# Antibody variants against a putative zinc ribbon protein

The target is a putative zinc ribbon domain-containing protein from Flavobacteriaceae.

Target sequence: MKPVICQSCGLPFTIEISGTNRDGSKNMDYCINCFKNGEFVDHSLSLHELEIKLLEMAEIHNEISLEEAQQIIRILPDLKRWKMSSI

Starting antibody Fv, the initial baseline, with each chain numbered sequentially: VH: QVQLVQSGAEVKKPGASVKVSCKASGYFVYNLILNWMRQAPGQGLEWMGWIDLQSGETTYADKFQGRVTFTLDTSISTAYMELSRLRSDDTAVYYCARELAFDLNGNTYISIWGQGTLVTVSS VL: DVVMTQSPLSLPVTLGQPASISCRSSQSLVDSDGDSQLHWYLQKPGQSPQLLIYLASDRKSGVPDRFSGSGSGTDFTLKISRVEAEDVGVYYCMQNLEDTYTFGQGTKLEIK

The two are predicted to dock like this:
């Protein structure tokens, strides 16, 4: 059994917290915290800002481990939202 | 650090029920799957099942189906395992443990374990 | 259910010598991505289990490089190149391929 990884924030999610398309259907690429009504919740979010947020989740809020945050940070450039090329 | 802290040891009579708590540090939803295991004295580890912390869906090992219930109270970041109709061979240390997703393929492993809760069932 | 069978169940080893533990599953543990869903745990005396090796061969951060895992499909091996006193405990393989998980019976490693 494998979770789906949000293609914006890198956190795992299930259908219960999936994002939503404009027509209200579930988006299986992004979680609800990142993608609602067919749009990114934060259009101007940068990779650097996201990395800081992940580290804060680990070091300040104890929501994830530091190891988890670092693992997610390493994969961020490969996620759908953050890829620079059309590939 | 992420930690799982379990409730204290219990002594129960046959036929009773026990409810073991498992409290996580931090926000519970990022710990996707919480597993429950037990280990009878001198015996190996036995998987009892898991609960999906996002949906509340459960899977129980066949051996425990009908006797075990996993529940959540997300407001206090706590999971519970209740085992009913206890028998003397239910005497064991009970563990909660979380799965950690670690790569783009969504692979997980059971990574963080609670300290264990001894449940003794004796007449 | 997937049955996991470990051998040997008892492994007395002379300090400084190599040790090898086998784990065999009743069906292939390779998933659709090609990943082997087999993990190794050590339970030291009086402690909760701790992860050593995940996905058959990958060491968890902080695990000494004298531990190595190998295998794919149904046949897996954990090796310790030079056993130290701190390696005493019970070693378990575990599979999480589908919705139900299974531990092997455990291999108790002791120093002769």
């Amino acid at each position: 059994m494998k979770p789906v990884i949000c293609q914006s924030c890198g956190l795992p999610f299930t259908i219960e917290i999936s994002g939503t398309n404009r027509d209200g259907s579930k988006n299986m690429d992004y979680c609800i915290n990142c993608f609602k009504n067919g749009e990114f919740v934060d259009h101007s979010l940068s990779l650097h800002e996201l990395e800081i947020k992940l580290l804060e989740m680990a070091e300040i809020h104890n929501e994830i481990s530091l190891e988890e945050a670092q693992q997610i940070i390493r994969i961020l450039p490969d996620l759908k939202r953050w890829k620079m090329s059309s590939i | 650090q992420v930690q799982l802290v379990q409730s204290g040891a219990e002594v129960k009579k046959p036929g009773a029920s026990v409810k073991v708590s498992c409290k996580a540090s931090g926000y519970f939803v990022y710990n996707l799957i919480l597993n429950w295991m037990r280990q009878a004295p001198g015996q190996g580890l036995e998987w009892m099942g898991w609960i999906d912390l996002q949906s509340g869906e459960t899977t129980y090992a066949d051996k425990f189906q009908g006797r075990v219930t996993f529940t959540l109270d997300t407001s206090i970041s706590t999971a519970y395992m209740e085992l009913s109709r206890l028998r003397s061979d239910d005497t064991a240390v009970y563990y909660c443990a979380r799965e950690l997703a670690f790569d783009l393929n969504g692979n997980t492993y059971i990574s963080i374990w609670g300290q264990g809760t001894l449940v003794t069932v004796s007449s | 259910d997937v049955v996991m069978t470990q051998s040997p169940l008892s492994l007395p080893v002379t300090l400084g010598q190599p040790a090898s533990i086998s784990c065999r599953s009743s069906q292939s543990l390779v998933d659709s991505d090609g990943d082997s869903q087999l993990h190794w745990y050590l339970q030291k005396p009086g402690q909760s289990p701790q992860l050593l090796i995940y996905l058959a061969s990958d060491r968890k951060s902080g695990v000494p490089d004298r531990f190595s895992g190998s295998g794919s499909g149904t046949d897996f091996t954990l090796k310790i190149s030079r056993v130290e006193a701190e390696d005493v405990g019970v070693y378990y393989c575990m599979q999480n391929l589908e919705d139900t998980y299974t531990f092997g019976q455990g291999t108790k490693l002791e120093i002769k």

Every structure and outcome here reflects a computed view of the interface, not a laboratory measurement.

## VH L32Y + VH N105Y + VL N96L

Q: Is VH L32Y + VH N105Y + VL N96L a gain, a loss or a wash?

A: A predicted loss, so the baseline stays. Beforehand, VH L32 in CDR-H1 rests against target P3, VH N105 in CDR-H3 grazes target K2, and VL N96 in CDR-L3 makes no consistent contact. The mutant cannot be placed reliably on the target, and no single mutation can be blamed.

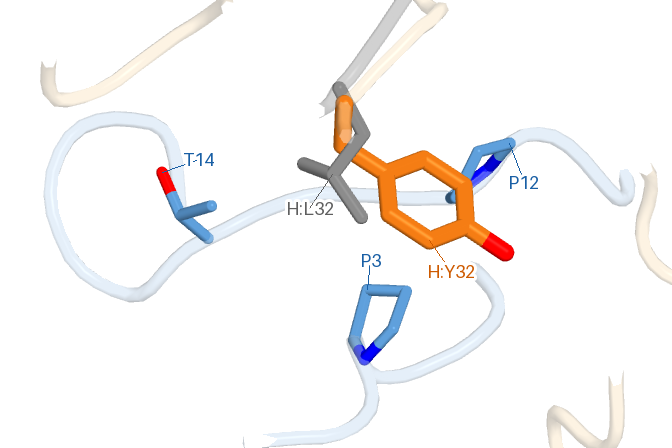
VH L32Y near target P3, P12 and T14, with the old side chain gray, the new one orange and target residues blue. Dashes in these pictures mark polar contacts in a single prediction; some don't hold up in repeat predictions, and the text doesn't count them.

## VH Q54L

Q: With VH Q54L, is binding tightened or loosened?

A: Loosened, by the prediction. In CDR-H2, VH Q54 hydrogen-bonds to the backbone and side chain of target T14 and touches target I17. Leucine's side chain cannot form those bonds, a plausible cause, though the mutant's placement is uncertain. Glutamine stays.

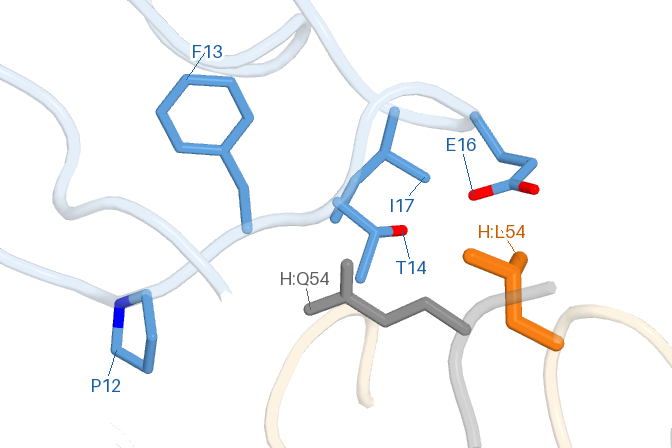
VH Q54L beside target T14, E16 and I17.

## VL K60F

Q: Which direction does binding move with VL K60F?

A: Sharply upward in the prediction, making this design the baseline. This CDR-L2 position trades a salt bridge with target E67 for a ring lying against target E67 and Q71. Even polar side chains have carbon stretches, and covering them may be worth more than the charge pair.

Shifts elsewhere may contribute. VH Q1 gains hydrogen bonds to the backbone of target A58 and L66, while VH Q54 loses contact with target I17 and VL D35 loses its salt bridge to target K2.

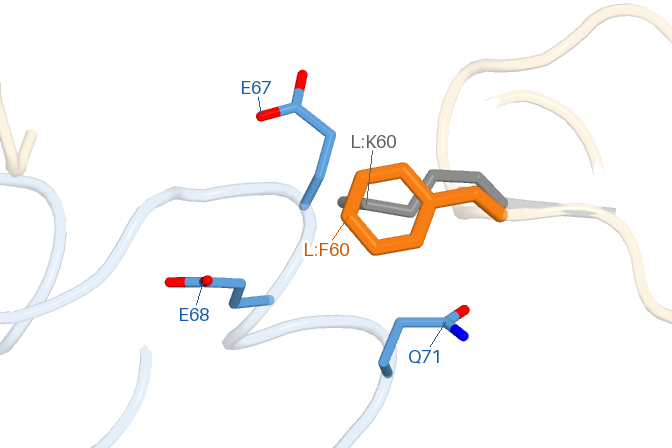
VL K60F with target E67, E68 and Q71, the old binder overlaid on the new pose.

## VH L104P

Q: Is VH L104P expected to increase affinity?

A: No; a large decrease is expected, and leucine stays. VH L104 in CDR-H3 sits against target I75 and D78. Proline keeps both and adds target L79, but VH Q1 loses its hold on target A58 and L66. Proline's constrained backbone may distort the loop enough to outweigh the added contact.

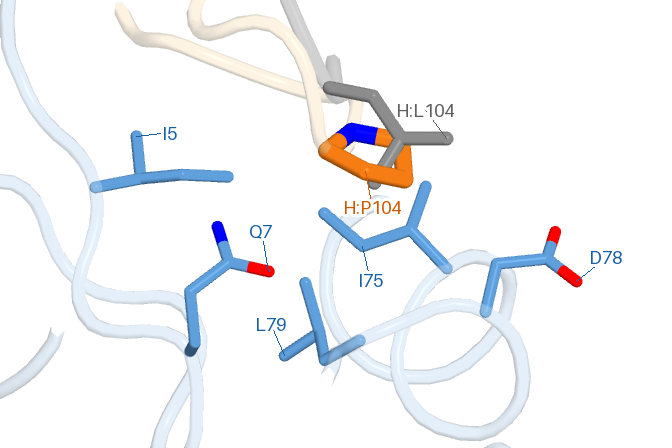
VH L104P among target I75, D78 and L79.

## VH N105E

Q: How would you characterise the effect of VH N105E?

A: Unfavourable: predicted binding suffers, so the mutation is dropped. Asparagine only brushes target K2, and glutamate forms a backbone hydrogen bond to it, but no salt bridge. VH R98 gains a hydrogen bond to the backbone of target E63, while VH S25 loses one to that of target N62. These exchanges do not clearly explain the decline.

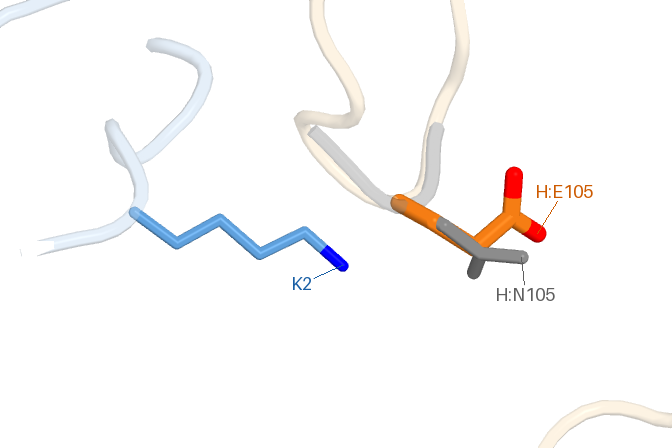
VH N105E next to target K2.

## VH L104I

Q: Does the VH L104I design hold the target more tightly?

A: Seemingly not; its modelled grip loosens greatly. Leucine's fit against target I75 and D78 gives way to an uncertain binding arrangement. Isoleucine is similarly hydrophobic but branches nearer the backbone, suggesting that shape matters here. The baseline stands.

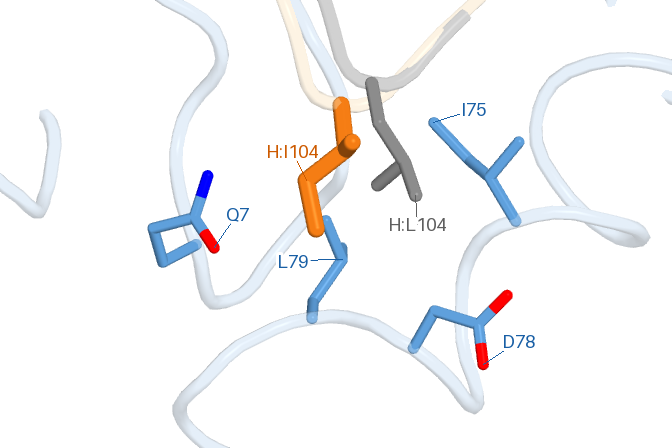
VH L104I near target I75, D78 and L79.

## VH G106Q

Q: A quick check on VH G106Q: gain, loss or wash?

A: A large predicted loss. VH G106 in CDR-H3 skims target K2, P3 and I5, and the mutant yields no dependable complex. The loop may need glycine's flexibility or lack room for a long side chain. Glycine is kept.

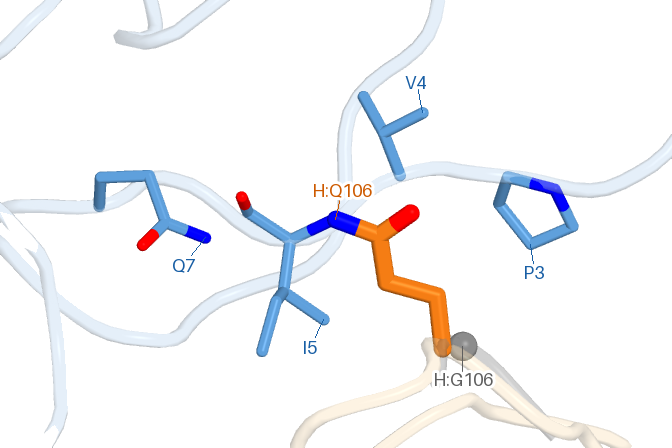
VH G106Q alongside target P3, V4, I5 and Q7.

## VH T108V

Q: Does VH T108V tighten or loosen binding?

A: It loosens predicted binding severely and is discarded. VH T108 in CDR-H3 leans on target P3; with valine, the docking is uncertain. Valine has nearly the same shape, so threonine's hydroxyl may support the loop, although the target contact alone does not explain this.

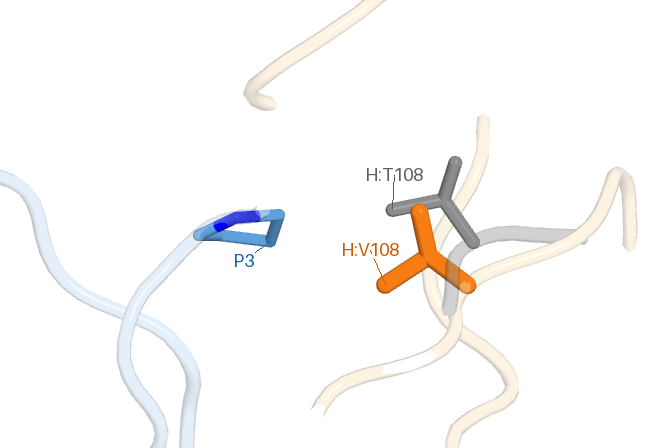
VH T108V beside target P3.

## VH L32F

Q: Which way does binding move with VH L32F?

A: Steeply downward, as computed, so leucine remains. VH L32 touches target P3 and P12 in the baseline. Phenylalanine retains only P3, and VH Y30 also loses target P12. The larger ring may disturb a close fit against these prolines.

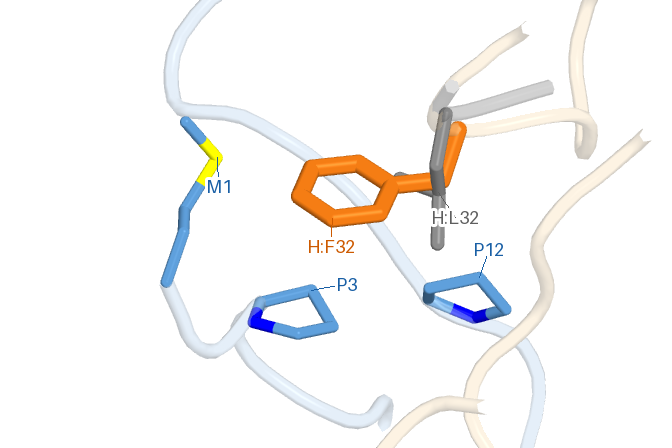
VH L32F with target M1, P3 and P12.

## VH S111G

Q: Should VH S111G be expected to raise affinity?

A: No; a large drop is expected. VH S111 in CDR-H3 touches and hydrogen-bonds to E68 on a target helix. Glycine removes the hydroxyl and frees the backbone. Either could hurt, though the mutant's structure is too uncertain to tell. Serine stays.

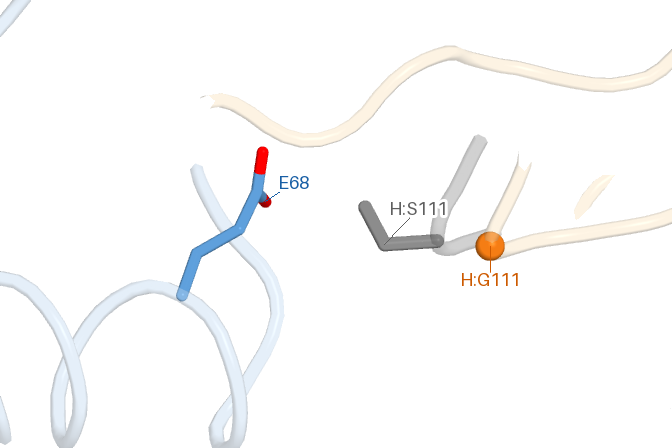
VH S111G next to target E68.

## VH G106Y + VL R59H + VL S61Q

Q: What is the effect of VH G106Y + VL R59H + VL S61Q?

A: Very unfavourable: predicted binding suffers heavily, and none is kept. In the baseline's CDR-L2, VL R59 makes a backbone hydrogen bond to target R74, and VL S61 hydrogen-bonds to target Q71 and R74. The mutant has no trustworthy placement. Replacing VH G106 may hurt again, but the effects cannot be separated.

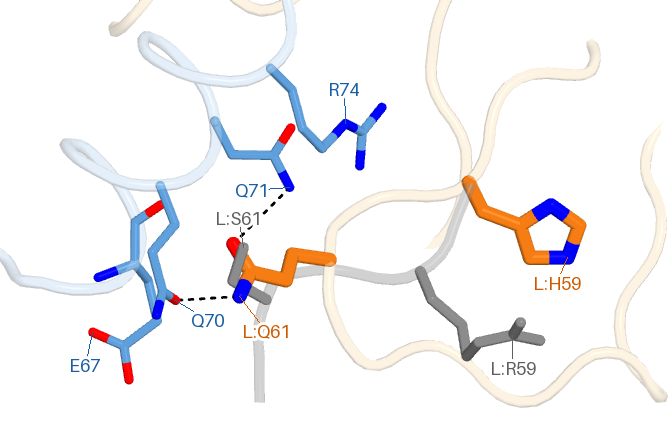
VL S61Q and VL R59H near target E67, Q70, Q71 and R74.

## VH L104H

Q: Does VH L104H give a firmer hold on the target?

A: Seemingly not; the predicted hold is far weaker, and leucine stays. Histidine puts a polar ring where leucine meets target I75 and D78, and no reliable arrangement emerges. Together with proline and isoleucine, this suggests a preference for leucine's particular shape.

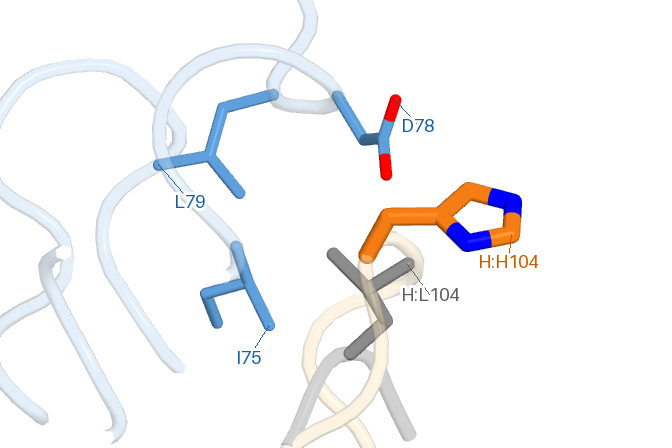
VH L104H beside target I75, D78 and L79.

## VH L100F

Q: Is VH L100F a gain, a loss or a wash?

A: A predicted gain, and the design becomes the baseline. In CDR-H3, phenylalanine preserves leucine's contacts with target P12 and E68 and also reaches target I64 and I72. The ring probably fills this largely hydrophobic patch better, even though VH I112 loses contact with target E68.

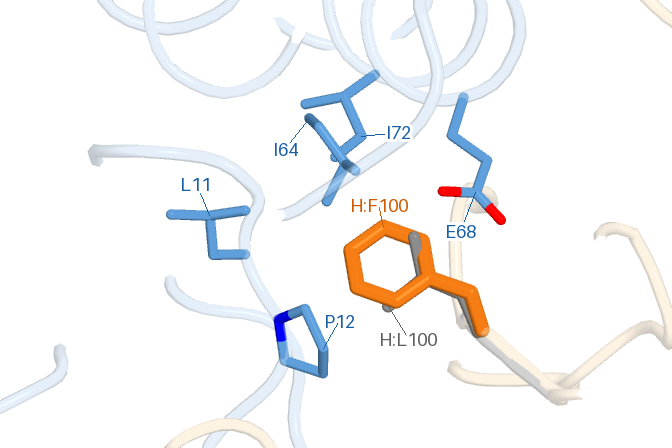
VH L100F among target P12, I64, E68 and I72.

## VH V29E + VH N105W + VL D33Y

Q: With VH V29E + VH N105W + VL D33Y, is binding tightened or loosened?

A: Tightened, by the prediction, so all three enter the baseline. In CDR-H1, VH V29 only grazes target I17, whereas glutamate hydrogen-bonds to target N33. In CDR-L1, VL D33Y replaces a salt bridge to target K2 with packing against that lysine. VH W105 merely brushes target K2 and I5.

Elsewhere, VH F28 gains target M57 and I64, and VH Y30 trades target M57 for I17. VH F100 loses target I72, and VL S61 loses a hydrogen bond to target Q71. This design alone cannot show which mutation helps.

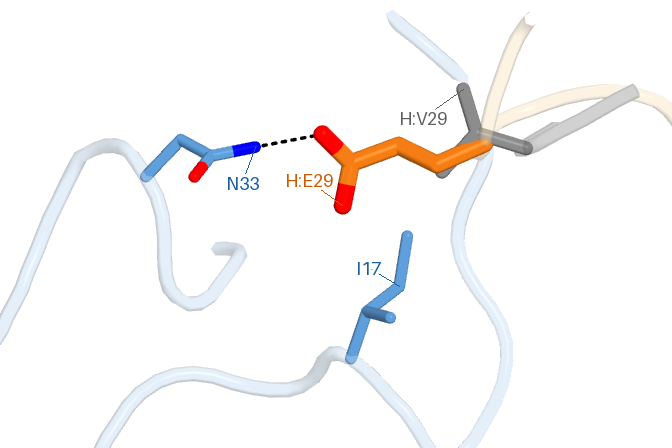
VH V29E with target I17 and N33.

## VH W105N

Q: Which direction does binding move with VH W105N?

A: Nowhere; predicted binding stays about flat, and the baseline keeps tryptophan. Asparagine skims target K2, much as tryptophan skims target K2 and I5. The preceding gain therefore probably comes from VH V29E, VL D33Y or both.

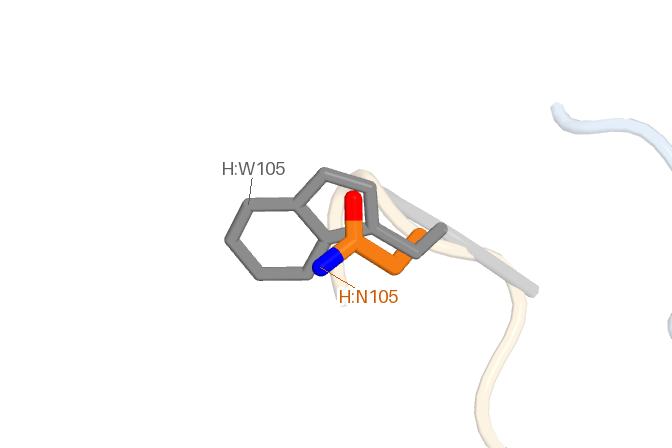
VH W105N, with no target residue close enough to be drawn.

## VH V29E + VH L100F + VH N105W + VL D33Y + VL K60F

The best design overall carries these five mutations and is predicted to bind far better than the start, with a confidently modelled interface.

Its sequence: VH: QVQLVQSGAEVKKPGASVKVSCKASGYFEYNLILNWMRQAPGQGLEWMGWIDLQSGETTYADKFQGRVTFTLDTSISTAYMELSRLRSDDTAVYYCAREFAFDLWGNTYISIWGQGTLVTVSS VL: DVVMTQSPLSLPVTLGQPASISCRSSQSLVDSYGDSQLHWYLQKPGQSPQLLIYLASDRFSGVPDRFSGSGSGTDFTLKISRVEAEDVGVYYCMQNLEDTYTFGQGTKLEIK

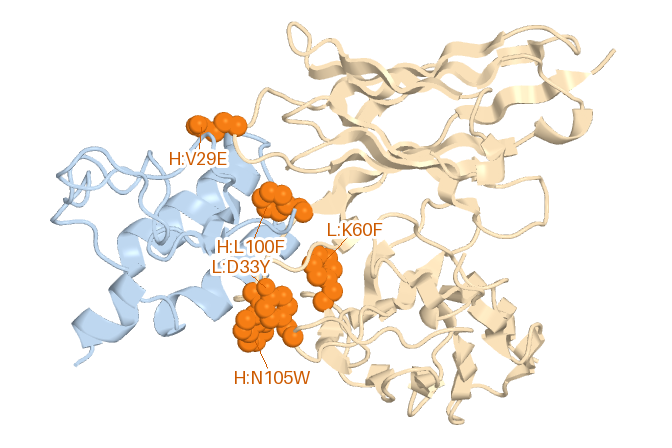
The whole final complex, with the target pale blue, the binder pale orange and side chains that differ from the start as orange spheres.

## What this target wants

The predictions favour aromatic rings at particular sites: above all VL F60 against target E67 and Q71, then VH F100 against target P12, I64 and E68. They also favour the combination of VH E29, bonding to target N33, and VL Y33, covering target K2, though their separate contributions are unknown.

They favour keeping the hydrogen-bonding VH S111 at target E68, threonine at VH 108, glycine at VH 106, and leucines at VH 32 and VH 104, which meet the target's prolines and its I75 and D78, respectively. Glutamine beats leucine at VH 54 in the starting design, although it is not among the final contacts.

The changes to avoid, by these predictions, are enlarging VH L32, reshaping VH L104, giving VH G106 a long side chain, and removing the hydroxyl of VH T108 or VH S111. VH 105 accepts asparagine or tryptophan but fares worse with glutamate, despite the nearby target lysine.